User: How can an antibody grip a patch of exposed leucines, valine and methionine while also accommodating the positive charges and loop backbone around it? That is the problem posed by this site on a bacterial UPF0033 domain-containing protein.

The target sequence is: MMSHFDVELDTSGLNCPLPVLKARKALAEMTAGQRLHLIVTDAGANKDIPAFSKMTGNPLIETNEQDGKLHFILEKGAV

The starting antibody Fv is: VH: QVQLVQSGAEVKKPGASVKVSCKAFGYTFTESIMHWVRQAPGQGLEWVGWIVPEYGWTNYAQKFQGRVTMTRDTSISTAYMELSRLRSDDTAVYYCARMDVDLIALDIWGQGTMVTVSS VL: DIQMTQSPSSVSASVGDRVTIACRASESVDRFLNWYQQRPGKAPQLLIYAASRLQSGVPSRFSGSGSGTDFTLTINSLQPEDFATYYCQQSYQDTLTFGGGTKLEIK

Structure prediction before any mutation:
Amino acid sequence: MMSHFDVELDTSGLNCPLPVLKARKALAEMTAGQRLHLIVTDAGANKDIPAFSKMTGNPLIETNEQDGKLHFILEKGAV
Amino acid sequence: QVQLVQSGAEVKKPGASVKVSCKAFGYTFTESIMHWVRQAPGQGLEWVGWIVPEYGWTNYAQKFQGRVTMTRDTSISTAYMELSRLRSDDTAVYYCARMDVDLIALDIWGQGTMVTVSS
Amino acid sequence: DIQMTQSPSSVSASVGDRVTIACRASESVDRFLNWYQQRPGKAPQLLIYAASRLQSGVPSRFSGSGSGTDFTLTINSLQPEDFATYYCQQSYQDTLTFGGGTKLEIK
């Protein structure tokens, strides 16, 4: 059901601000156009991840909720 | 060498404010969380709050809400904690401490800044 | 906030002894429990993170165990430099709380 992704990062059990910071670190090592699948259990991610995407220019391609987990697909933006 | 270097000791009167600085060396300042922790003489460790240097997001312990402000200047890799309306029971050593996002623990601590509040 | 309770508040022991320090959380913190050592007049230092993982440079005589609400720090074969105060700390919440500390004194 999830869109194509290149890297998966599971931050289950972690709370704000850790999922955002780990996503930032992962994206920094990725090439533009690659996609990060981020898994989060902190409900605050519904606000934090869209804000992070907008602030950093890493487009948020997809959001989904499955089995009590939040799933985000972020695309590494151009520098 | 990774280290945190804090500003020097302060002596203040009740009602005043104090601003403590914490300069980071040897790591990317914006990739971690900076915490502030205090310790009154002979007492245990007390968490004051954190700041995310990249975004300036903060979270404060309830007891300090309304009296503490945490800021940073990323151009000089420096975090600040300002505590206002000081009272004698704010006398403590104030530490900055880096939280490594992989360890999720305070792995590097500053040397501490003694703040003495006396009438 | 999640409260952290350490016991004992102090312990007297001799070089070579085995010492166990307990930490209890008021609610589950999963494995997000850290231990710190503070020698007199010094800043705290990280010993153990994620309940049981040794920080780089920490001697193997230190070990941590537990998950959920009950955690233990164990020091095997105490050395003179181990006489210090020990703190547990949860990083499960977006706020941090420390235990009250355990002072380890020479007998």
């Amino acid at each position: 059901m999830m869109s194509h992704f290149d890297v998966e990062l599971d931050t289950s059990g972690l709370n704000c601000p850790l999922p955002v910071l780990k996503a930032r670190k992962a994206l920094a090592e990725m090439t533009a156009g690659q996609r990060l699948h981020l898994i989060v259990t902190d409900a605050g991610a519904n606000k934090d991840i869209p804000a992070f995407s907008k602030m950093t220019g890493n487009p948020l391609i997809e959001t989904n909720e499955q089995d009590g987990k939040l799933h985000f697909i972020l695309e590494k933006g151009a520098v | 060498q990774v280290q945190l270097v804090q500003s020097g000791a302060e002596v203040k009167k009740p009602g005043a404010s104090v601003k403590v600085s914490c300069k980071a060396f040897g790591y990317t300042f914006t990739e971690s969380i900076m915490h502030w922790v205090r310790q009154a003489p002979g007492q245990g460790l007390e968490w004051v709050g954190w700041i995310v240097p990249e975004y300036g997001w903060t979270n404060y312990a309830q007891k300090f809400q309304g009296r503490v402000t945490m800021t940073r200047d990323t151009s000089i890799s420096t975090a600040y904690m300002e505590l206002s309306r000081l009272r004698s029971d704010d006398t403590a050593v104030y530490y900055c401490a880096r939280m490594d996002v992989d360890l999720i623990a305070l792995d590097i601590w500053g040397q501490g800044t003694m703040v003495t509040v006396s009438s | 906030d999640i409260q952290m309770t350490q016991s004992p508040s102090s312990v007297s022991a001799s070089v070579g002894d085995r010492v166990t320090i307990a930490c209890r959380a008021s609610e589950s913190v999963d494995r997000f429990l850290n231990w710190y050592q503070q020698r007199p007049g010094k800043a705290p230092q990280l010993l153990i993170y994620a309940a049981s993982r040794l920080q780089s440079g920490v001697p193997s005589r230190f070990s941590g165990s537990g998950s959920g609400t009950d955690f233990t720090l164990t020091i095997n074969s105490l050395q003179p430099e181990d006489f210090a105060t020990y703190y547990c700390q949860q990083s499960y919440q977006d706020t941090l709380t420390f235990g009250g500390g355990t002072k380890l004194e020479i007998k």

Model: Nonpolar side chains need a matching shape, while polar groups need a partner or access to water. All structures and binding effects here are computed from modelled interfaces, not measured. Binder residues are marked HC for heavy chain or LC for light chain, and unmarked residues are the target's. Numbering is sequential along each chain. Each variant is compared with the reference, the best design so far.

User: HC Val101 rests against Leu18 and Leu21, its backbone hydrogen-bonded to Lys22, while LC Asp94 grazes Asn15 and Cys16. Does a variant with HC valine 101 to isoleucine and LC aspartate 94 to serine gain or lose affinity?

Model: It gains a great deal of predicted affinity and becomes the reference. HC Ile101 keeps the same partners, and LC Ser94 hydrogen-bonds to the Cys16 backbone, though LC Phe32 stops packing against Gly13. Fuller hydrophobic packing and the new bond may both help, but their contributions cannot be separated.

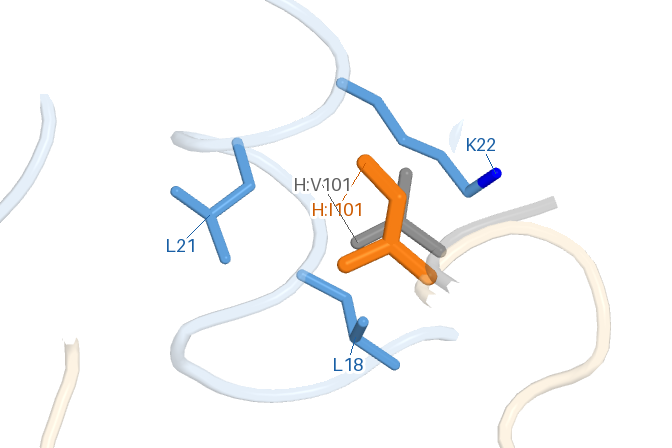
HC valine 101 to isoleucine beside Leu18, Leu21 and Lys22, with the old side chain gray, the new one orange and target residues blue. Throughout, dashed lines are the polar contacts of just the one model drawn; the discussion ignores those that don't recur across predictions.

User: HC Thr30 brushes Arg24, and HC Trp57 covers Val20, Asp48 and Met55. What's the binding outcome of HC threonine 30 to alanine with HC tryptophan 57 to phenylalanine?

Model: A predicted reduction, so the reference stands. HC Ala30 makes no lasting contact, and HC Phe57 reaches only Met55. The smaller ring probably covers too little surface, although either mutation could contribute.

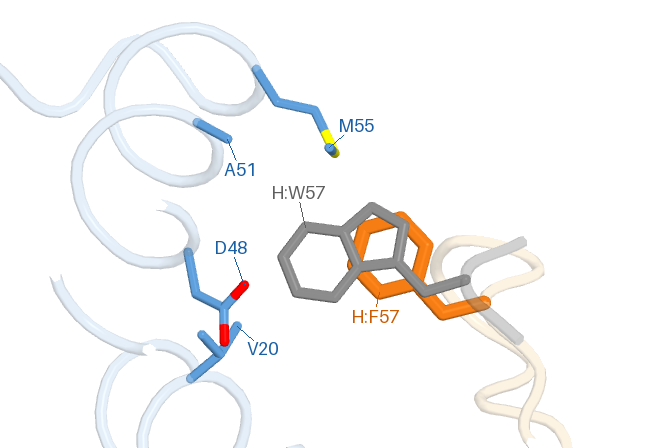
HC tryptophan 57 to phenylalanine near Val20, Asp48 and Met55.

User: HC Ile101 contacts Leu18, Leu21 and Lys22, and the LC Tyr92 backbone hydrogen-bonds to Asn15. Do HC isoleucine 101 to leucine and LC tyrosine 92 to tryptophan make the association less stable?

Model: Yes, the modelled association becomes far less stable, and neither is kept. LC Trp92 adds packing against Gly13, but HC Leu101 loses Leu18 and LC Ser94 loses its bond to Cys16. Leucine is as large as isoleucine, so where the side chain branches may matter.

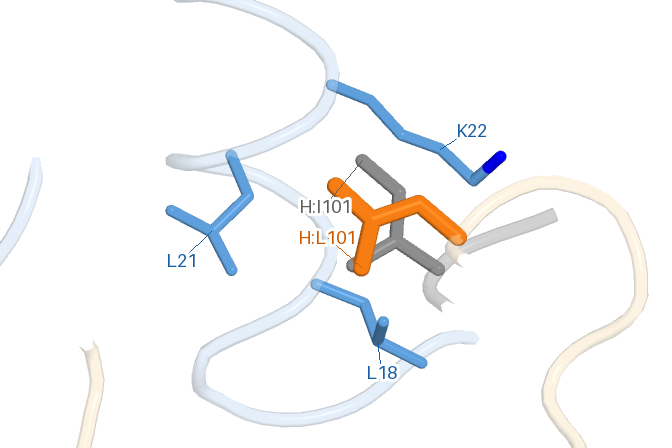
HC isoleucine 101 to leucine beside Leu18, Leu21 and Lys22.

User: HC Asp102 forms salt bridges with Lys22 and Lys25. Is HC aspartate 102 to isoleucine, together with LC tyrosine 92 to threonine at the Asn15 contact, an upgrade or a downgrade?

Model: A predicted downgrade, and both are dropped. LC Thr92 preserves the backbone bond, but HC Ile102 only skims the lysines. Losing charge pairing is the likely cost.

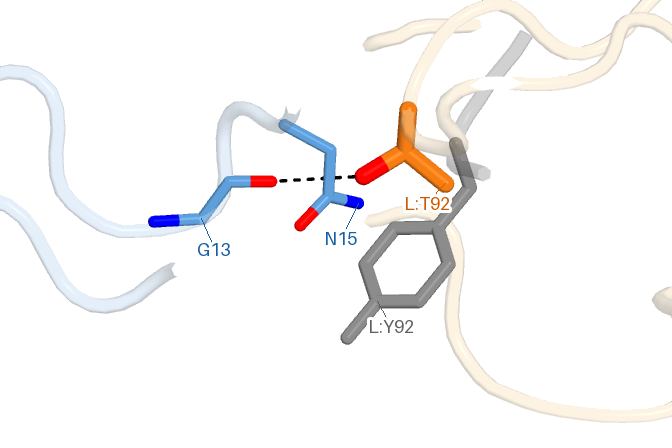
LC tyrosine 92 to threonine near Gly13 and Asn15.

User: In the reference, HC Glu31 only brushes Arg24. Is the effect of HC glutamate 31 to methionine on affinity positive, negative or null?

Model: Null in the prediction, so glutamate stays. Methionine touches Arg24 just as lightly, suggesting that this peripheral charge contributes little.

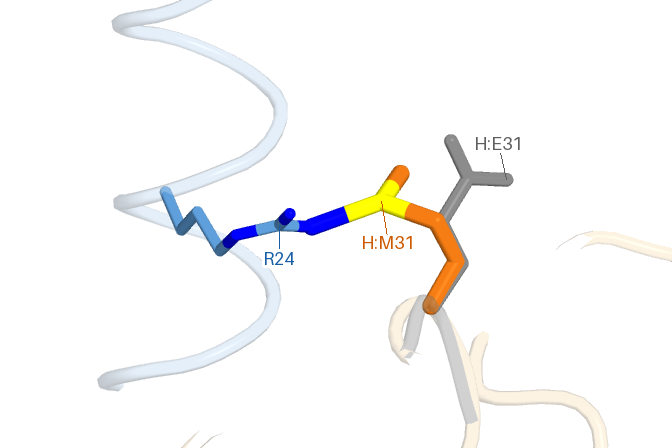
HC glutamate 31 to methionine near Arg24.

User: LC Tyr92 holds Asn15 through its backbone. What does LC tyrosine 92 to lysine do to the strength of the complex?

Model: It strengthens the modelled complex, and this variant becomes the reference. LC Lys92 makes the same backbone bond, so the contacts do not explain the gain.

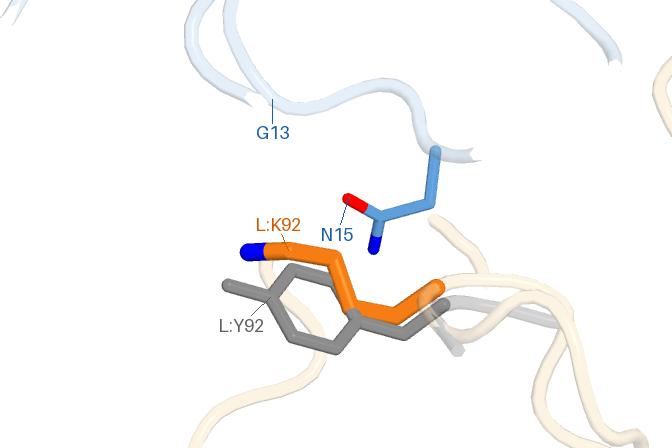
LC tyrosine 92 to lysine near Gly13 and Asn15.

User: HC Ile101 now nestles against Leu18, Leu21 and Lys22, while LC Lys92 bonds to Asn15. Does HC isoleucine 101 to phenylalanine with LC lysine 92 to leucine gain or lose affinity?

Model: It loses much predicted affinity and is set aside. Both backbone bonds survive, but HC Phe101 packs against Leu21 alone. A flat ring may fit poorly here, and giving up the favorable LC lysine may add to the loss.

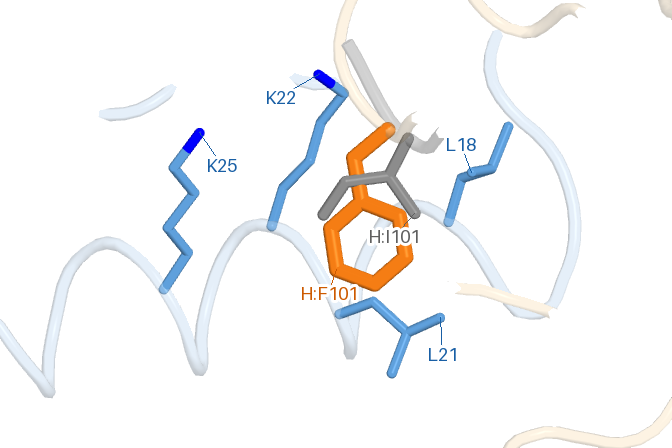
HC isoleucine 101 to phenylalanine among Leu18, Leu21, Lys22 and Lys25.

User: HC Trp57 lies over Val20 and Met55, and HC Ile104 meets Leu18. What comes of HC tryptophan 57 to leucine with HC isoleucine 104 to serine?

Model: A large reduction in expected binding, leaving the reference unchanged. The binder cannot be placed reliably on the target, so its new contacts are unknown. Shrinking two hydrophobic side chains plausibly removes too much packing.

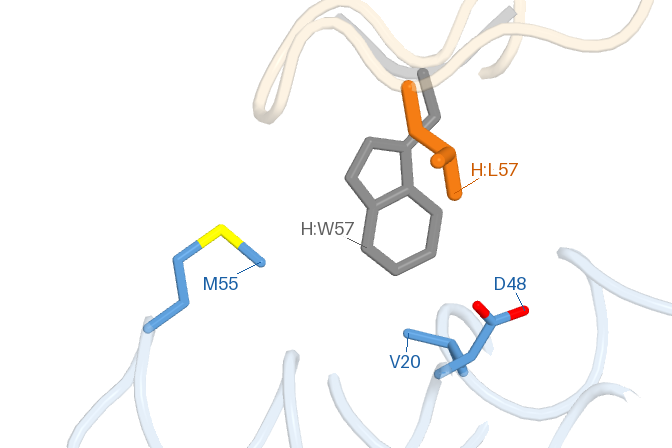
HC tryptophan 57 to leucine, shown with Val20, Asp48 and Met55.

User: HC Ile33 sits against Pro17 and Leu21, and HC Ile101 against Leu18, Leu21 and Lys22. Do HC isoleucine 33 to threonine and HC isoleucine 101 to tryptophan destabilize the association?

Model: Yes, predicted stability falls sharply, and neither carries forward. HC Thr33 hardly reaches its partners. HC Trp101 retains both leucines and the backbone bond but no longer packs against Lys22. Poorer fit at either position could outweigh a salt bridge gained between HC Glu31 and Arg24.

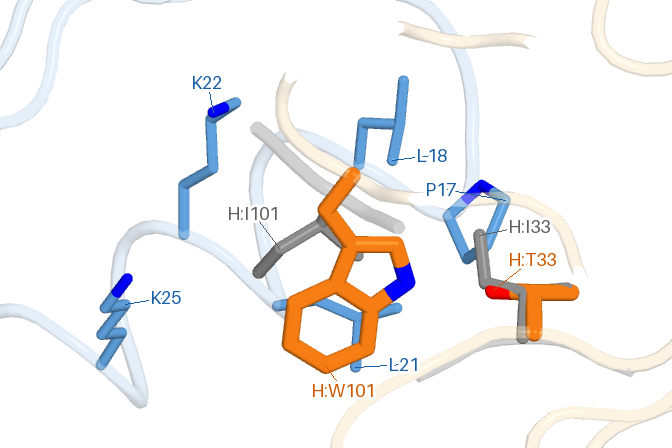
HC isoleucine 101 to tryptophan and HC isoleucine 33 to threonine around Pro17, Leu18, Leu21 and Lys22.

User: HC Glu54 lies along Arg24 and forms a salt bridge with it. Is HC glutamate 54 to glutamine an upgrade or a downgrade?

Model: Neither; it is predicted to be a sideways move, and the reference holds. Glutamine keeps the packing and makes a hydrogen bond to Arg24, so the negative charge seems dispensable.

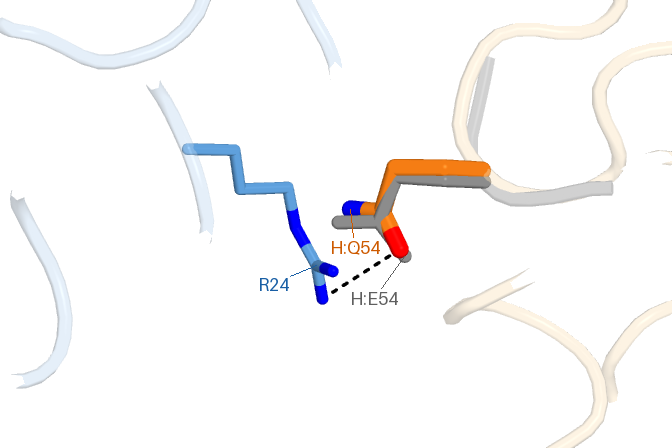
HC glutamate 54 to glutamine beside Arg24.

User: HC Tyr55 leans on Phe52 and Met55, and LC Phe32 on Leu14. Is the effect of HC tyrosine 55 to phenylalanine with LC phenylalanine 32 to isoleucine positive, negative or null?

Model: Positive for computed affinity, and both enter the reference. HC Phe55 adds Thr56 to its contacts. LC Ile32 only grazes Gly13 and Leu14, but LC Lys92 gains a hydrogen bond to the Gly13 backbone. Removing the hydroxyl may suit the largely nonpolar patch, and the smaller LC residue may give the lysine room.

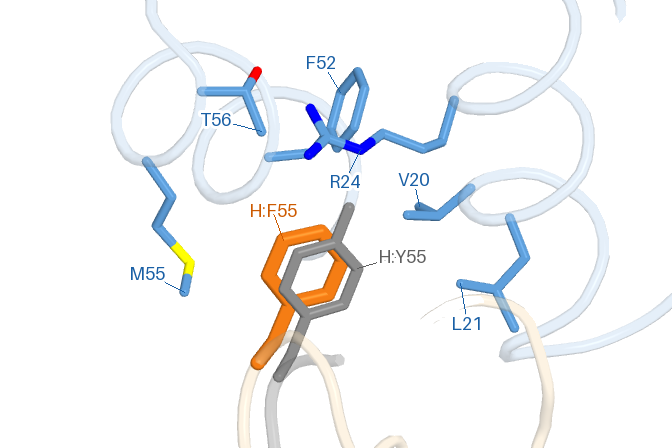
HC tyrosine 55 to phenylalanine with nearby residues including Phe52, Met55 and Thr56.

User: HC Glu54 still pairs with Arg24. What does HC glutamate 54 to isoleucine do to the strength of the complex?

Model: Nothing notable is predicted, so it is not adopted. Isoleucine packs against Arg24 without a salt bridge, and the HC Thr30 backbone picks up a hydrogen bond to that arginine, perhaps compensating.

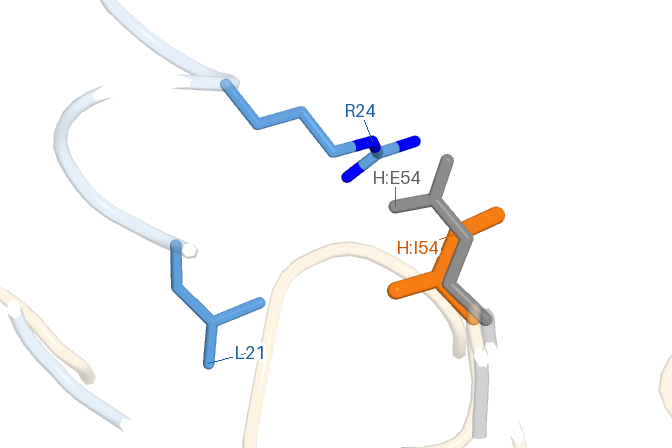
HC glutamate 54 to isoleucine near Leu21 and Arg24.

User: HC Trp50 covers Cys16 and Pro17, and HC Ile101 meets Leu18, Leu21 and Lys22. Is affinity gained or lost with HC tryptophan 50 to isoleucine and HC isoleucine 101 to glutamate?

Model: Predicted affinity drops steeply, and the reference stays. HC Ile50 keeps only Pro17, and HC Glu101 merely brushes Lys25. The binder shifts, trading several contacts for others, including one between HC Leu103 and Leu21. A carboxylate is probably costly to bury among leucines, and losing the large ring may compound that.

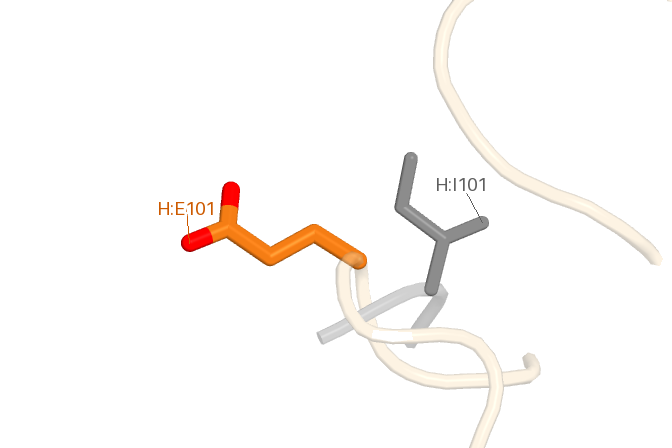
HC isoleucine 101 to glutamate, with the old binder laid onto the new pose.

User: HC Ile33 touches Pro17 and Leu21, whereas HC Met34 has no consistent target contact. What's the binding outcome of HC isoleucine 33 to tyrosine with HC methionine 34 to isoleucine?

Model: No meaningful shift is predicted, and neither is retained. HC Tyr33 adds Leu18, HC Ile34 stays off the interface, and HC Thr30 gains a hydrogen bond to Arg24. There seems to be room for a ring, though extra contacts need not mean a net benefit.

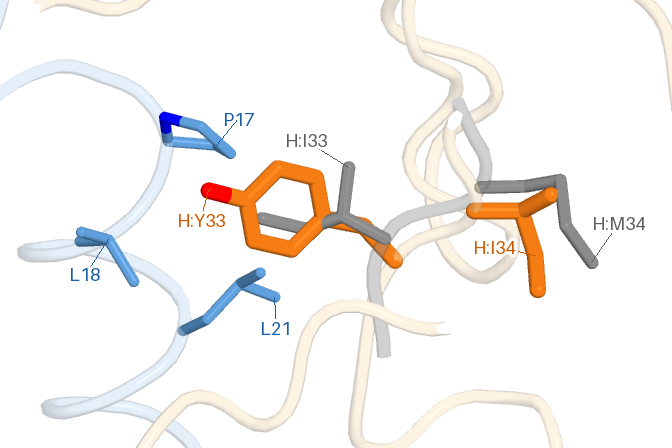
HC isoleucine 33 to tyrosine and HC methionine 34 to isoleucine, shown with Pro17, Leu18 and Leu21.

User: Given the salt bridge from HC Glu54 to Arg24, does HC glutamate 54 to threonine make the association less stable?

Model: No, computed stability is about the same, and the reference is unchanged. Threonine rests against Arg24, the HC Thr30 backbone bonds to that arginine, and HC Phe55 gains Val20. All three replacements preserve packing with Arg24, which may matter more than charge.

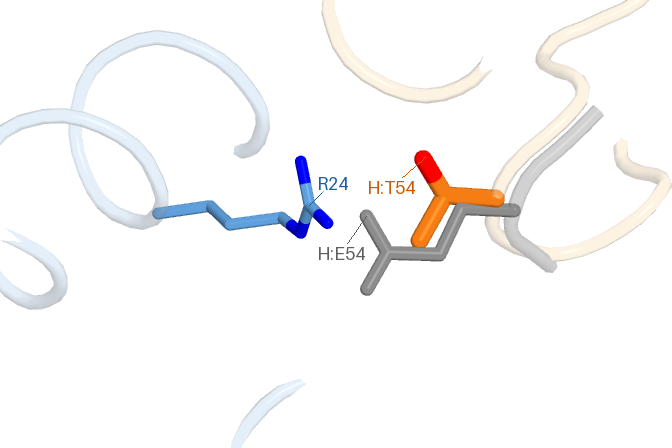
HC glutamate 54 to threonine beside Arg24.

User: HC Ile101 fits against Leu18, Leu21 and Lys22, while LC Ile32 skims Gly13 and Leu14. Is HC isoleucine 101 to tyrosine with LC isoleucine 32 to phenylalanine an upgrade or a downgrade?

Model: A large predicted downgrade, so both are discarded. LC Phe32 recovers packing with Leu14 and HC Glu31 pairs with Arg24, but HC Tyr101 retains only Leu21 and its backbone bond to Lys22. As with phenylalanine there, the ring probably cannot match isoleucine's fit.

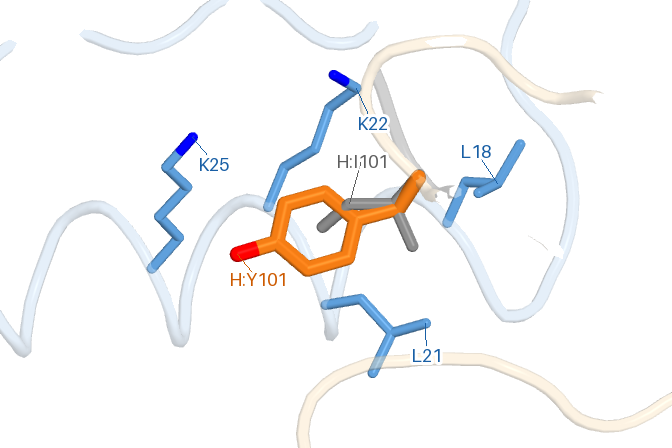
HC isoleucine 101 to tyrosine among Leu18, Leu21, Lys22 and Lys25.

User: HC Phe55 contacts Phe52, Met55 and Thr56, and HC Trp57 spans Val20, Asp48 and Met55. What do HC phenylalanine 55 to tryptophan and HC tryptophan 57 to asparagine do to the complex?

Model: They are predicted to weaken it and are not kept. HC Trp55 gives up Thr56 and adds Val20, Leu21 and Arg24, while HC Asn57 finds no stable partner. A larger neighboring ring apparently cannot replace HC Trp57.

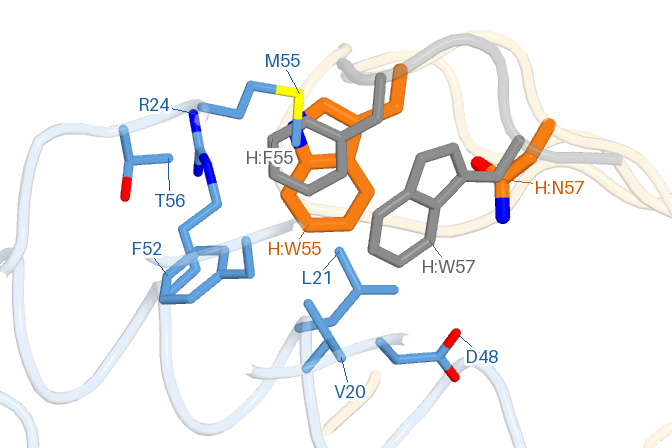
HC phenylalanine 55 to tryptophan and HC tryptophan 57 to asparagine around Val20, Arg24, Asp48, Phe52 and Met55.

User: HC Trp57 has those same partners, and LC Ser94 bonds to the Cys16 backbone. Does HC tryptophan 57 to lysine with LC serine 94 to tyrosine gain or lose affinity?

Model: It loses heavily in predicted affinity, so the reference remains. HC Lys57 touches Cys16 and forms a salt bridge with Asp48. LC Tyr94 lies against Asn15, Cys16 and Asp42, hydrogen-bonding to the last. These additions probably cannot repay the lost tryptophan packing and serine bond, and HC Phe55 also leaves Thr56.

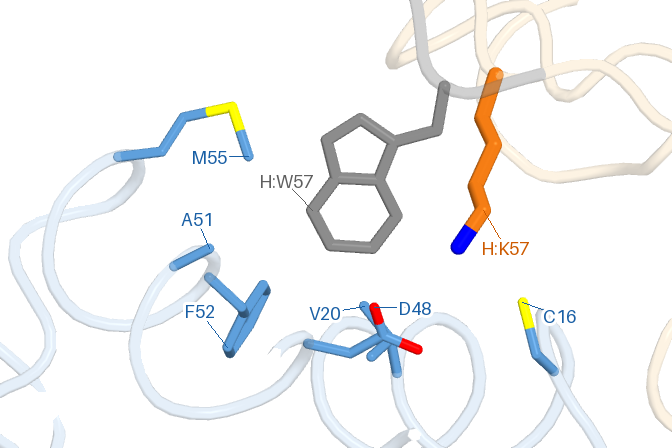
HC tryptophan 57 to lysine near Cys16, Val20, Asp48 and Met55.

User: Which design comes out best overall?

Model: The one combining HC valine 101 to isoleucine, HC tyrosine 55 to phenylalanine, LC phenylalanine 32 to isoleucine, LC tyrosine 92 to lysine and LC aspartate 94 to serine. It is predicted to bind far better than the start, with a confidently modelled interface.

Its sequence is: VH: QVQLVQSGAEVKKPGASVKVSCKAFGYTFTESIMHWVRQAPGQGLEWVGWIVPEFGWTNYAQKFQGRVTMTRDTSISTAYMELSRLRSDDTAVYYCARMDIDLIALDIWGQGTMVTVSS VL: DIQMTQSPSSVSASVGDRVTIACRASESVDRILNWYQQRPGKAPQLLIYAASRLQSGVPSRFSGSGSGTDFTLTINSLQPEDFATYYCQQSKQSTLTFGGGTKLEIK

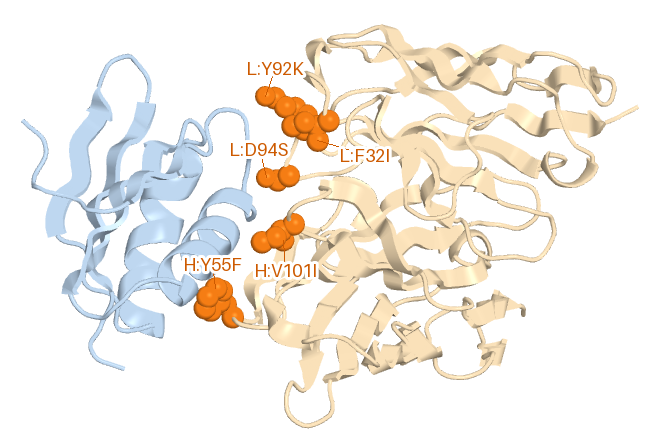
The final complex, with the target pale blue, the binder pale orange and side chains that differ from the start as orange spheres.

User: So what does this target want from a binder?

Model: The predictions favor a closely fitted hydrophobic center, with HC Ile101 against Leu18, Leu21 and Lys22, supported by HC Ile33, HC Trp50, HC Val52 and HC Ile104 around Pro17 and the leucines. HC Phe55 and HC Trp57 supply aromatic cover around Met55. At the rim, they favor acidic HC Asp102 facing Lys22 and Lys25, with LC Lys92 and small, polar LC Ser94 bonding to the loop backbone. Charge looks optional at HC positions 31 and 54.

They argue against leucine, aromatics or glutamate at HC position 101, against replacing HC Trp57, and against removing the charge of HC Asp102. Each of those warnings rests on paired mutations, so the firmest are the recurring ones: keep isoleucine at HC position 101 and tryptophan at HC position 57.